The target is a bacterial DNA polymerase beta domain protein region.

Target sequence: MAVEQATIFKTPGADDPALAEIVRRLVEAYQPERIYLFGSVARGDAGAHSDYDLLVVVPDDAPLERRRSKLAYEALRGTGTAADVLVCTRSYFEDRRLLKASLPGTVQREGRLLHGA

Starting nanobody, numbered sequentially along the chain: QVQLQESGGGLVQAGGSLRLSCAASGRTSSINAMGWFRKAPGKEREFVAAIDWGDGDTYYADSVKGRFAFSRDNAKNTVYLQMNSLKPEDTAVYYCVARPIYTRSFSNELYYDYWGQGTQVTVSS

The two are predicted to dock like this:
Amino acid sequence: MAVEQATIFKTPGADDPALAEIVRRLVEAYQPERIYLFGSVARGDAGAHSDYDLLVVVPDDAPLERRRSKLAYEALRGTGTAADVLVCTRSYFEDRRLLKASLPGTVQREGRLLHGA
Amino acid sequence: QVQLQESGGGLVQAGGSLRLSCAASGRTSSINAMGWFRKAPGKEREFVAAIDWGDGDTYYADSVKGRFAFSRDNAKNTVYLQMNSLKPEDTAVYYCVARPIYTRSFSNELYYDYWGQGTQVTVSS
């Protein structure tokens, strides 16, 4: 009787080495308060080659260079993984997280927290 | 809060030109991109053009590339859309937009928090 291989459920950051590396690099680059996964991968309806959608939440007093989306492009160079990285301040996120037709509201409803508290 | 005021719309014959303006006021230091969307009757809103506030790079929908030119006047917190070689298909209400978030995606209307009232552009054949 053959032993069936156990099916390991993929979770954001833990069972996805590509995502874990992306998070590690974004933490180094942005020193963020939080990183959320959202979009089709967070909802669980992504195809095998879907992009990661990530929201990086930085402190309101973060220096401008640590708030620019270009920093994500530089930080993720060479990973070979398609990631769409959005950056906002803490106050932007908190002011909008209950608004249904907003990016923070979408992330609050459908997102998964990958870094921070 | 940011307020956006469009101007420069009107009626023009096909092949003509118009220049739209959008002046931003209020907490304008929070703006990281500005742009234009348009809405024609019976169609969904569509992206037209945007400018990254930090580096000044411009982005265009394929349907307007080479005909429209986006520029800004830093001293007046104002952006301009020069629309040349206008076609009847360009007829729409044009909305100035602005956002405080940082992203490389300029065409997703969900990412723009601030919207003007719109200005009508009508291109007659």

Every structure and every effect on binding described here comes from computation, not from experiment.

## Step 1: Pro100 to Tyr

Pro100, in the nanobody's CDR3 loop, rests against the target's Tyr92 and is replaced with Tyr. The variant is inferior by the score and has no reliable modelled pose. A large aromatic ring may not fit beside Tyr92, and the starting design remains the parent sequence.

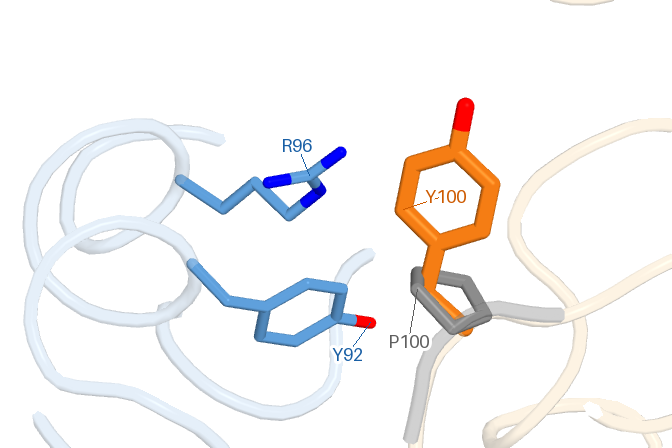
Pro100 to Tyr near target Tyr92 and Arg96, with the old side chain gray, the new one orange and target residues blue. Each close-up shows one of several predicted models, with close polar atoms joined by dashes; the discussion ignores those that don't recur across predictions.

## Step 2: Ile101 to Phe

The next CDR3 residue, Ile101, also lies against target Tyr92. Its replacement with Phe is predicted to impair binding severely, so Ile stays. The complex cannot be modelled with confidence. Since both residues are hydrophobic, size or shape is the likely problem.

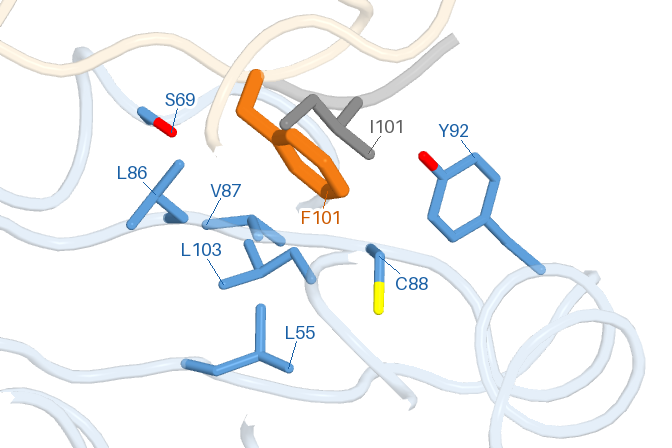
Ile101 to Phe among target Leu86, Val87, Tyr92 and Leu103.

## Step 3: Leu110 to Tyr

Tyr replaces Leu110, a CDR3 residue that contacts Ser102 in a target loop. The calculation finds little difference, and the parent sequence stands. The new side chain meets target Leu103 and hydrogen bonds to Thr106, apparently an even trade for the old contact.

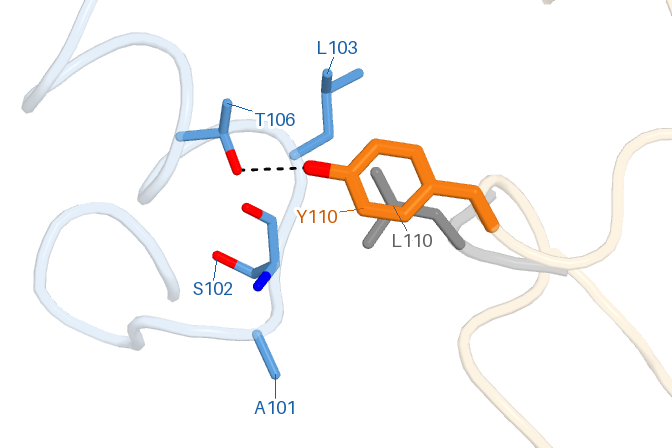
Leu110 to Tyr beside target Ser102, Leu103 and Thr106.

## Step 4: Arg104 to Ile

Arg104 of CDR3 leans on Tyr73 in a target helix. Changing it to Ile is predicted to be harmless, but brings no gain and is not kept. Ile contacts target Ser69 and Lys70 instead, while binder Asp57 gains a salt bridge to that lysine. These contacts may compensate for leaving Tyr73.

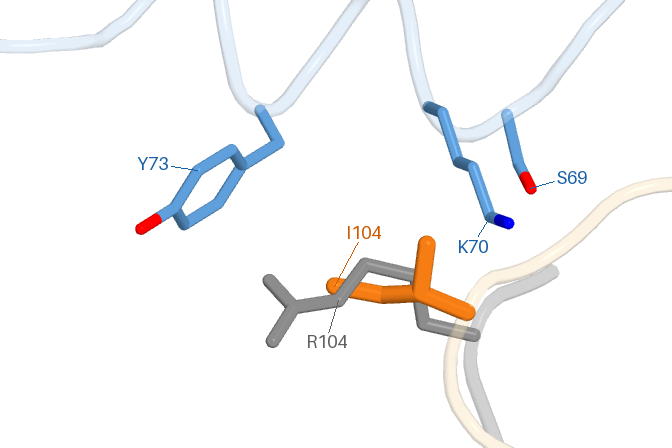
Arg104 to Ile with target Ser69, Lys70 and Tyr73.

## Step 5: Asp113 to Thr

Asp113 in CDR3 packs against target Tyr92, hydrogen bonds to it and forms a salt bridge with Arg96. With Thr here, the design underperforms in silico and is set aside. No dependable pose emerges, but a neutral hydroxyl cannot supply the salt bridge, which probably accounts for the loss.

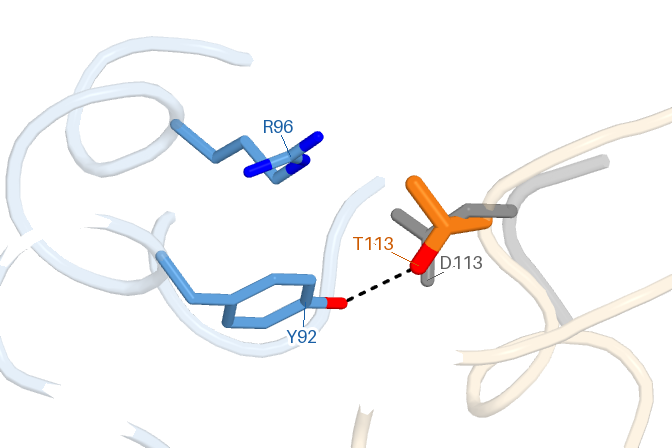
Asp113 to Thr next to target Tyr92 and Arg96.

## Step 6: Tyr111 to Met

This step puts Met in place of CDR3's Tyr111, which covers target Leu86 and Leu103. The replacement is disfavored by the calculation, and Tyr is retained. The binding geometry is uncertain, though a flexible chain plausibly shields the two leucines less well than a broad ring.

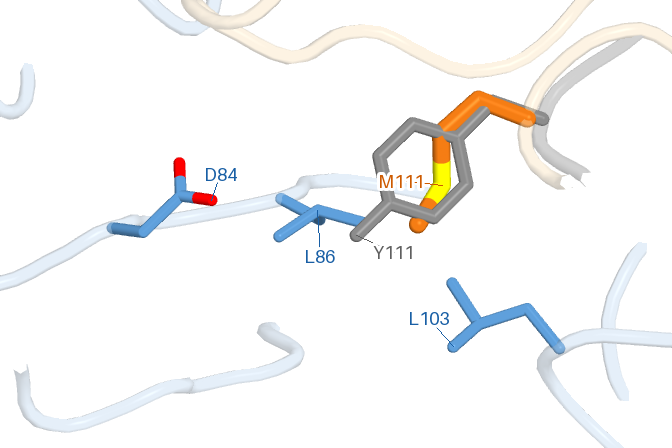
Tyr111 to Met near target Asp84, Leu86 and Leu103.

## Step 7: Ile101 to Ser

Binder Ile101, which touches target Tyr92, becomes a small, polar Ser. This is predicted to be very harmful, and the parent sequence is unchanged. The variant finds no convincing pose. Taken with the Phe result, this suggests that the site needs nonpolar bulk of a particular shape.

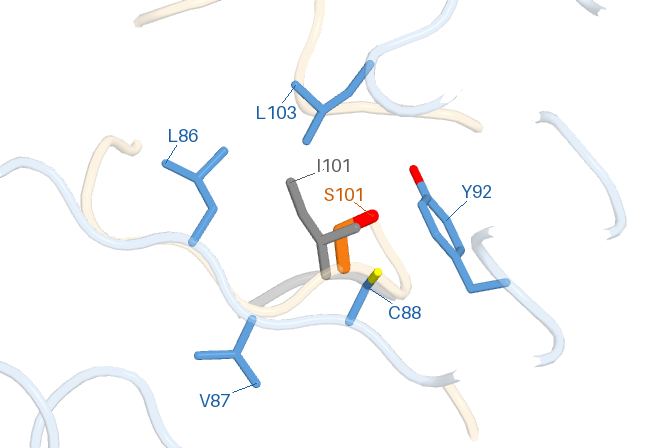
Ile101 to Ser, laid onto the parent's pose, with target Leu86, Tyr92 and Leu103.

## Step 8: Asp113 to Gly

Replacing binder Asp113 with Gly removes the side chain that engages target Tyr92 and Arg96. The result is far inferior by the score and is dropped. Its placement on the target is unreliable. Gly may cost more than Thr because it gives up packing and loosens the backbone as well as losing the charge.

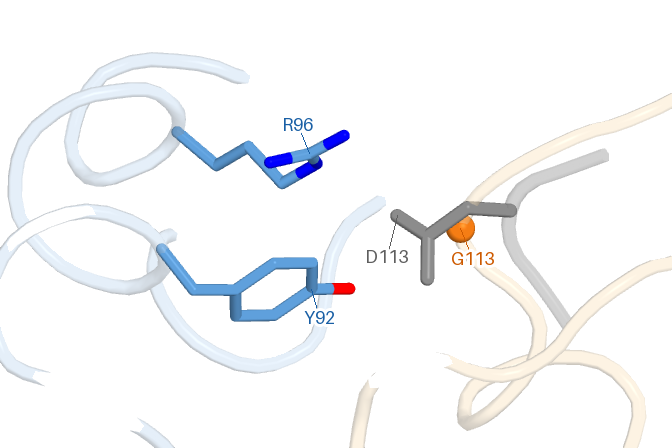
Asp113 to Gly beside target Tyr92 and Arg96.

## Step 9: Tyr102 to His

Tyr102 of CDR3 nestles among target Leu64, Arg67, Arg68 and Val87, and its backbone hydrogen bonds to that of Val87, in a strand. His at this position is predicted to impair binding and is not adopted. There is no trustworthy pose to inspect, but the smaller, more polar ring probably fills the site less well.

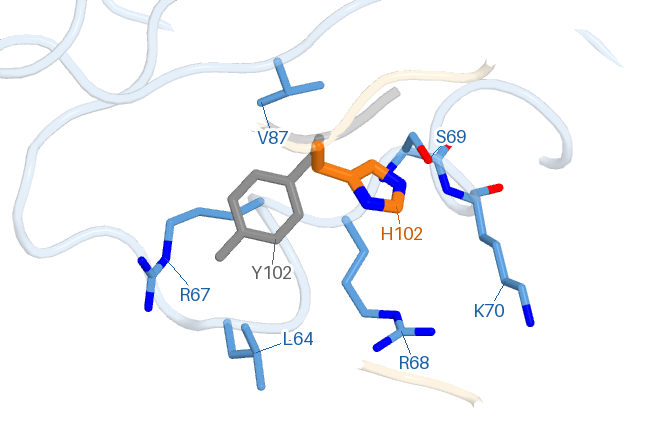
Tyr102 to His, overlaid on the parent's pose, amid target Leu64, Arg67, Arg68 and Val87.

## Step 10: Leu110 to Phe

Binder Leu110, in contact with target Ser102, is changed to Phe. The variant outperforms the parent sequence in silico and takes its place. Phe110 makes no consistent target contact in this model, however, and binder Tyr111 loses its contact with target Leu103. The contacts do not explain the gain.

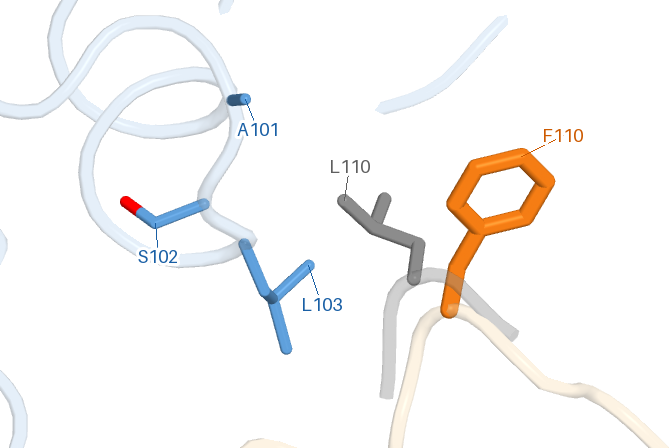
Leu110 to Phe near target Ala101, Ser102 and Leu103.

## Step 11: Gly54 to Arg

In CDR2, Gly54 only grazes target Arg68. Its replacement with Arg is strongly disfavored by the calculation and goes no further. The model leaves the pose unresolved. A long, positive side chain is probably a poor match for a surface bearing Arg67, Arg68 and Lys70.

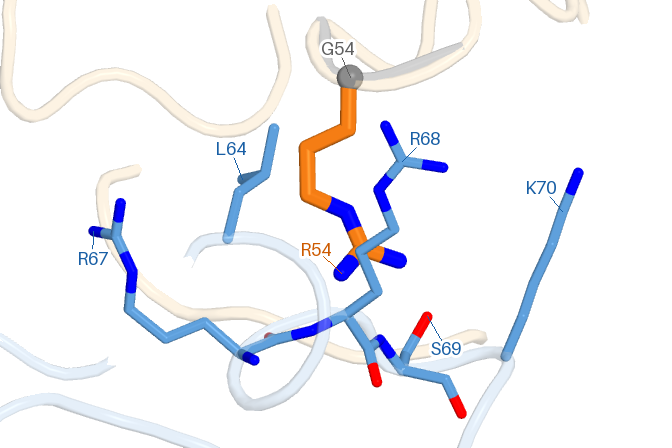
Gly54 to Arg, placed on the parent's pose, with target Arg67, Arg68 and Lys70.

## Step 12: Asp113 to Gly, with Phe110

Binder Asp113, the partner of target Tyr92 and Arg96, is again replaced with Gly, now in the parent sequence carrying Phe110. The design underperforms by a wide margin in silico, so Asp stays. Once more the pose is uncertain, and Phe110 evidently cannot make up for the missing acidic side chain.

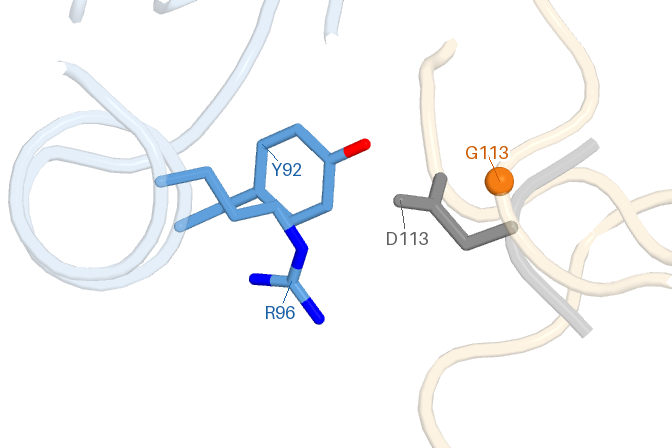
Asp113 to Gly with target Tyr92 and Arg96.

## Step 13: Pro100 to Glu

Glu takes the place of binder Pro100, which sits against target Tyr92. The replacement is predicted to improve binding and joins Phe110 in the parent sequence. Glu100 keeps the Tyr92 contact and adds a salt bridge to target Arg96, while binder Tyr102 picks up contact with target Leu64. The new charge pair is the likeliest cause, and one that Tyr at position 100 could not offer.

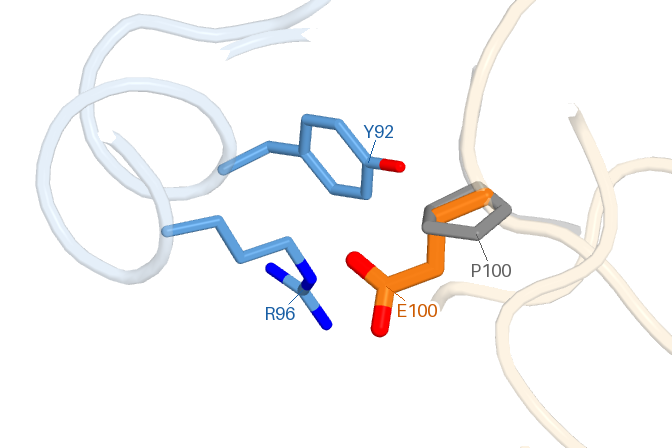
Pro100 to Glu alongside target Tyr92 and Arg96.

## Step 14: Arg104 to Leu

In the current parent sequence, binder Arg104 both packs against and hydrogen bonds to target Tyr73. A Leu replacement is about level by the score and is not carried forward. Leu contacts target Ser69 instead. As with Ile, the result suggests that the arginine's charge is dispensable.

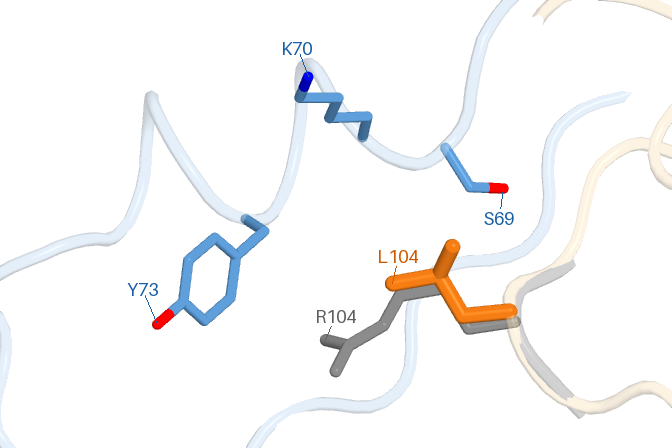
Arg104 to Leu near target Ser69, Lys70 and Tyr73.

## Step 15: Tyr114 to Asn

Tyr114, at the end of CDR3, hydrogen bonds to target Arg96. Asn here is neither favored nor disfavored by the calculation, and Tyr remains. The shorter residue has no lasting contact with the target. The lost bond may matter little because binder Glu100 and Asp113 already pair with Arg96.

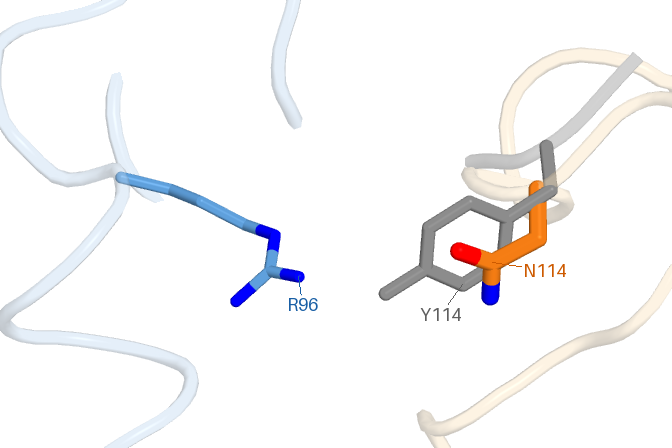
Tyr114 to Asn with target Arg96.

## Step 16: Tyr102 to Lys

Lys replaces binder Tyr102, which contacts target Leu64, Arg67, Arg68 and Val87. Binding is predicted to be greatly impaired, and the variant is discarded. It cannot be placed reliably on the target. Lys removes the ring and brings a positive charge near two arginines, which may be why the penalty is larger than for His.

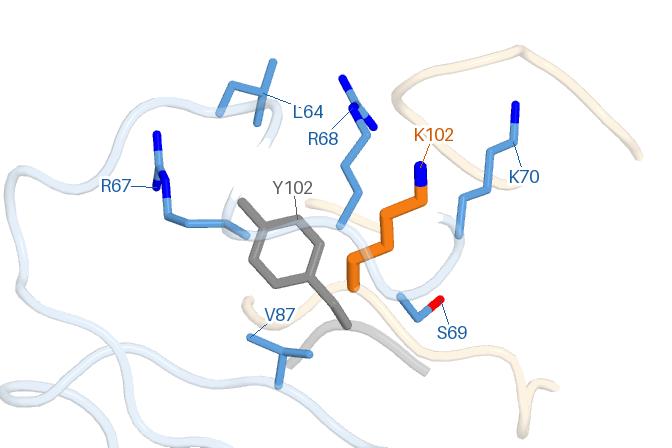
Tyr102 to Lys, superimposed on the parent's pose, among target Leu64, Arg67, Arg68 and Val87.

## Step 17: Gly54 to Lys

Binder Gly54, at the edge of contact with target Arg68, becomes Lys. This design is markedly inferior by the score, leaving the parent sequence as it is. Lys54 also only brushes Arg68, and binder Ile101 gains contact with target Leu86. Those contacts do not account for the loss, but charge repulsion would fit both this result and the one for Arg.

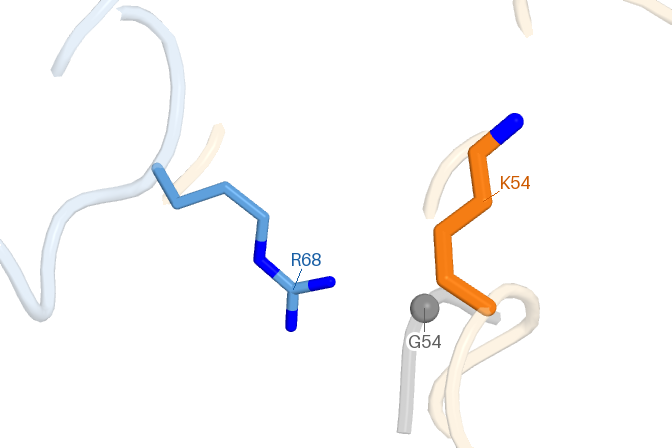
Gly54 to Lys beside target Arg68.

## Step 18: Gly54 to Asp

The same CDR2 glycine, with its faint contact to target Arg68, is replaced with Asp. The change is predicted to be helpful and is kept. Asp54 rests against target Leu64, which binder Tyr102 no longer contacts. Asp54 forms no salt bridge in the model, but the contrast with Arg and Lys suggests a general attraction to the nearby basic residues. Its shorter side chain may also fit more easily.

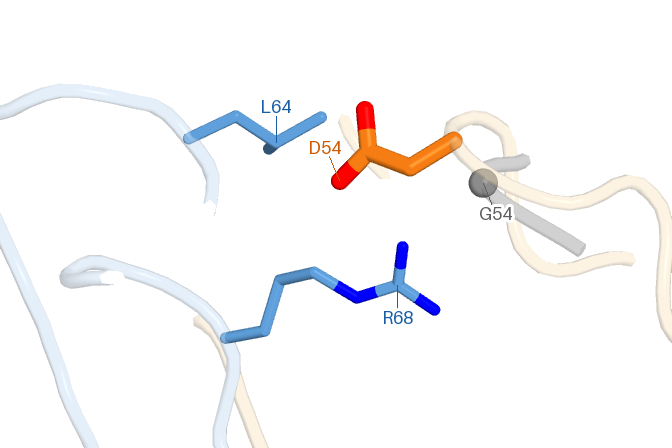
Gly54 to Asp near target Leu64 and Arg68.

## The final design and what the target favors

The best design carries Gly54 to Asp, Pro100 to Glu and Leu110 to Phe. It is far superior to the starting nanobody by the score, and its interface is predicted with confidence.

Final sequence: QVQLQESGGGLVQAGGSLRLSCAASGRTSSINAMGWFRKAPGKEREFVAAIDWDDGDTYYADSVKGRFAFSRDNAKNTVYLQMNSLKPEDTAVYYCVAREIYTRSFSNEFYYDYWGQGTQVTVSS

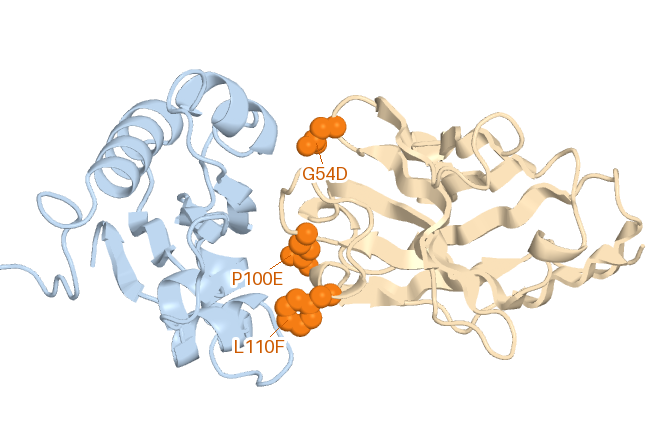
The whole final complex, with the target pale blue, the binder pale orange and side chains that differ from the start as orange spheres.

The predictions favor acidic binder residues facing two basic areas of the target. Glu100 and Asp113 pair with target Arg96 while packing against Tyr92. In CDR2, Asp54 sits beside Asp55, which was never varied but forms salt bridges with target Arg68 and Lys70 in the final model.

They also favor well-fitted hydrophobic and aromatic side chains in CDR3. Binder Ile101 meets target Leu86, Tyr92 and Leu103, and binder Tyr111 covers Leu86. Binder Tyr102 lies against target Arg67 and Arg68 and bonds to the backbone of Val87. Phe is the preferred residue of those tried at binder position 110, and in the final model it does contact target Ala101, Ser102 and Leu103. Binder positions 104 and 114 tolerate the replacements tried, without benefit.

The changes to avoid in the binder, according to the predictions, are adding positive charge at 54 or 102, removing the acid at 113, placing a bulky ring at 100 or 101, shrinking Ile101 to a polar residue, and giving up the tyrosines at 102 and 111.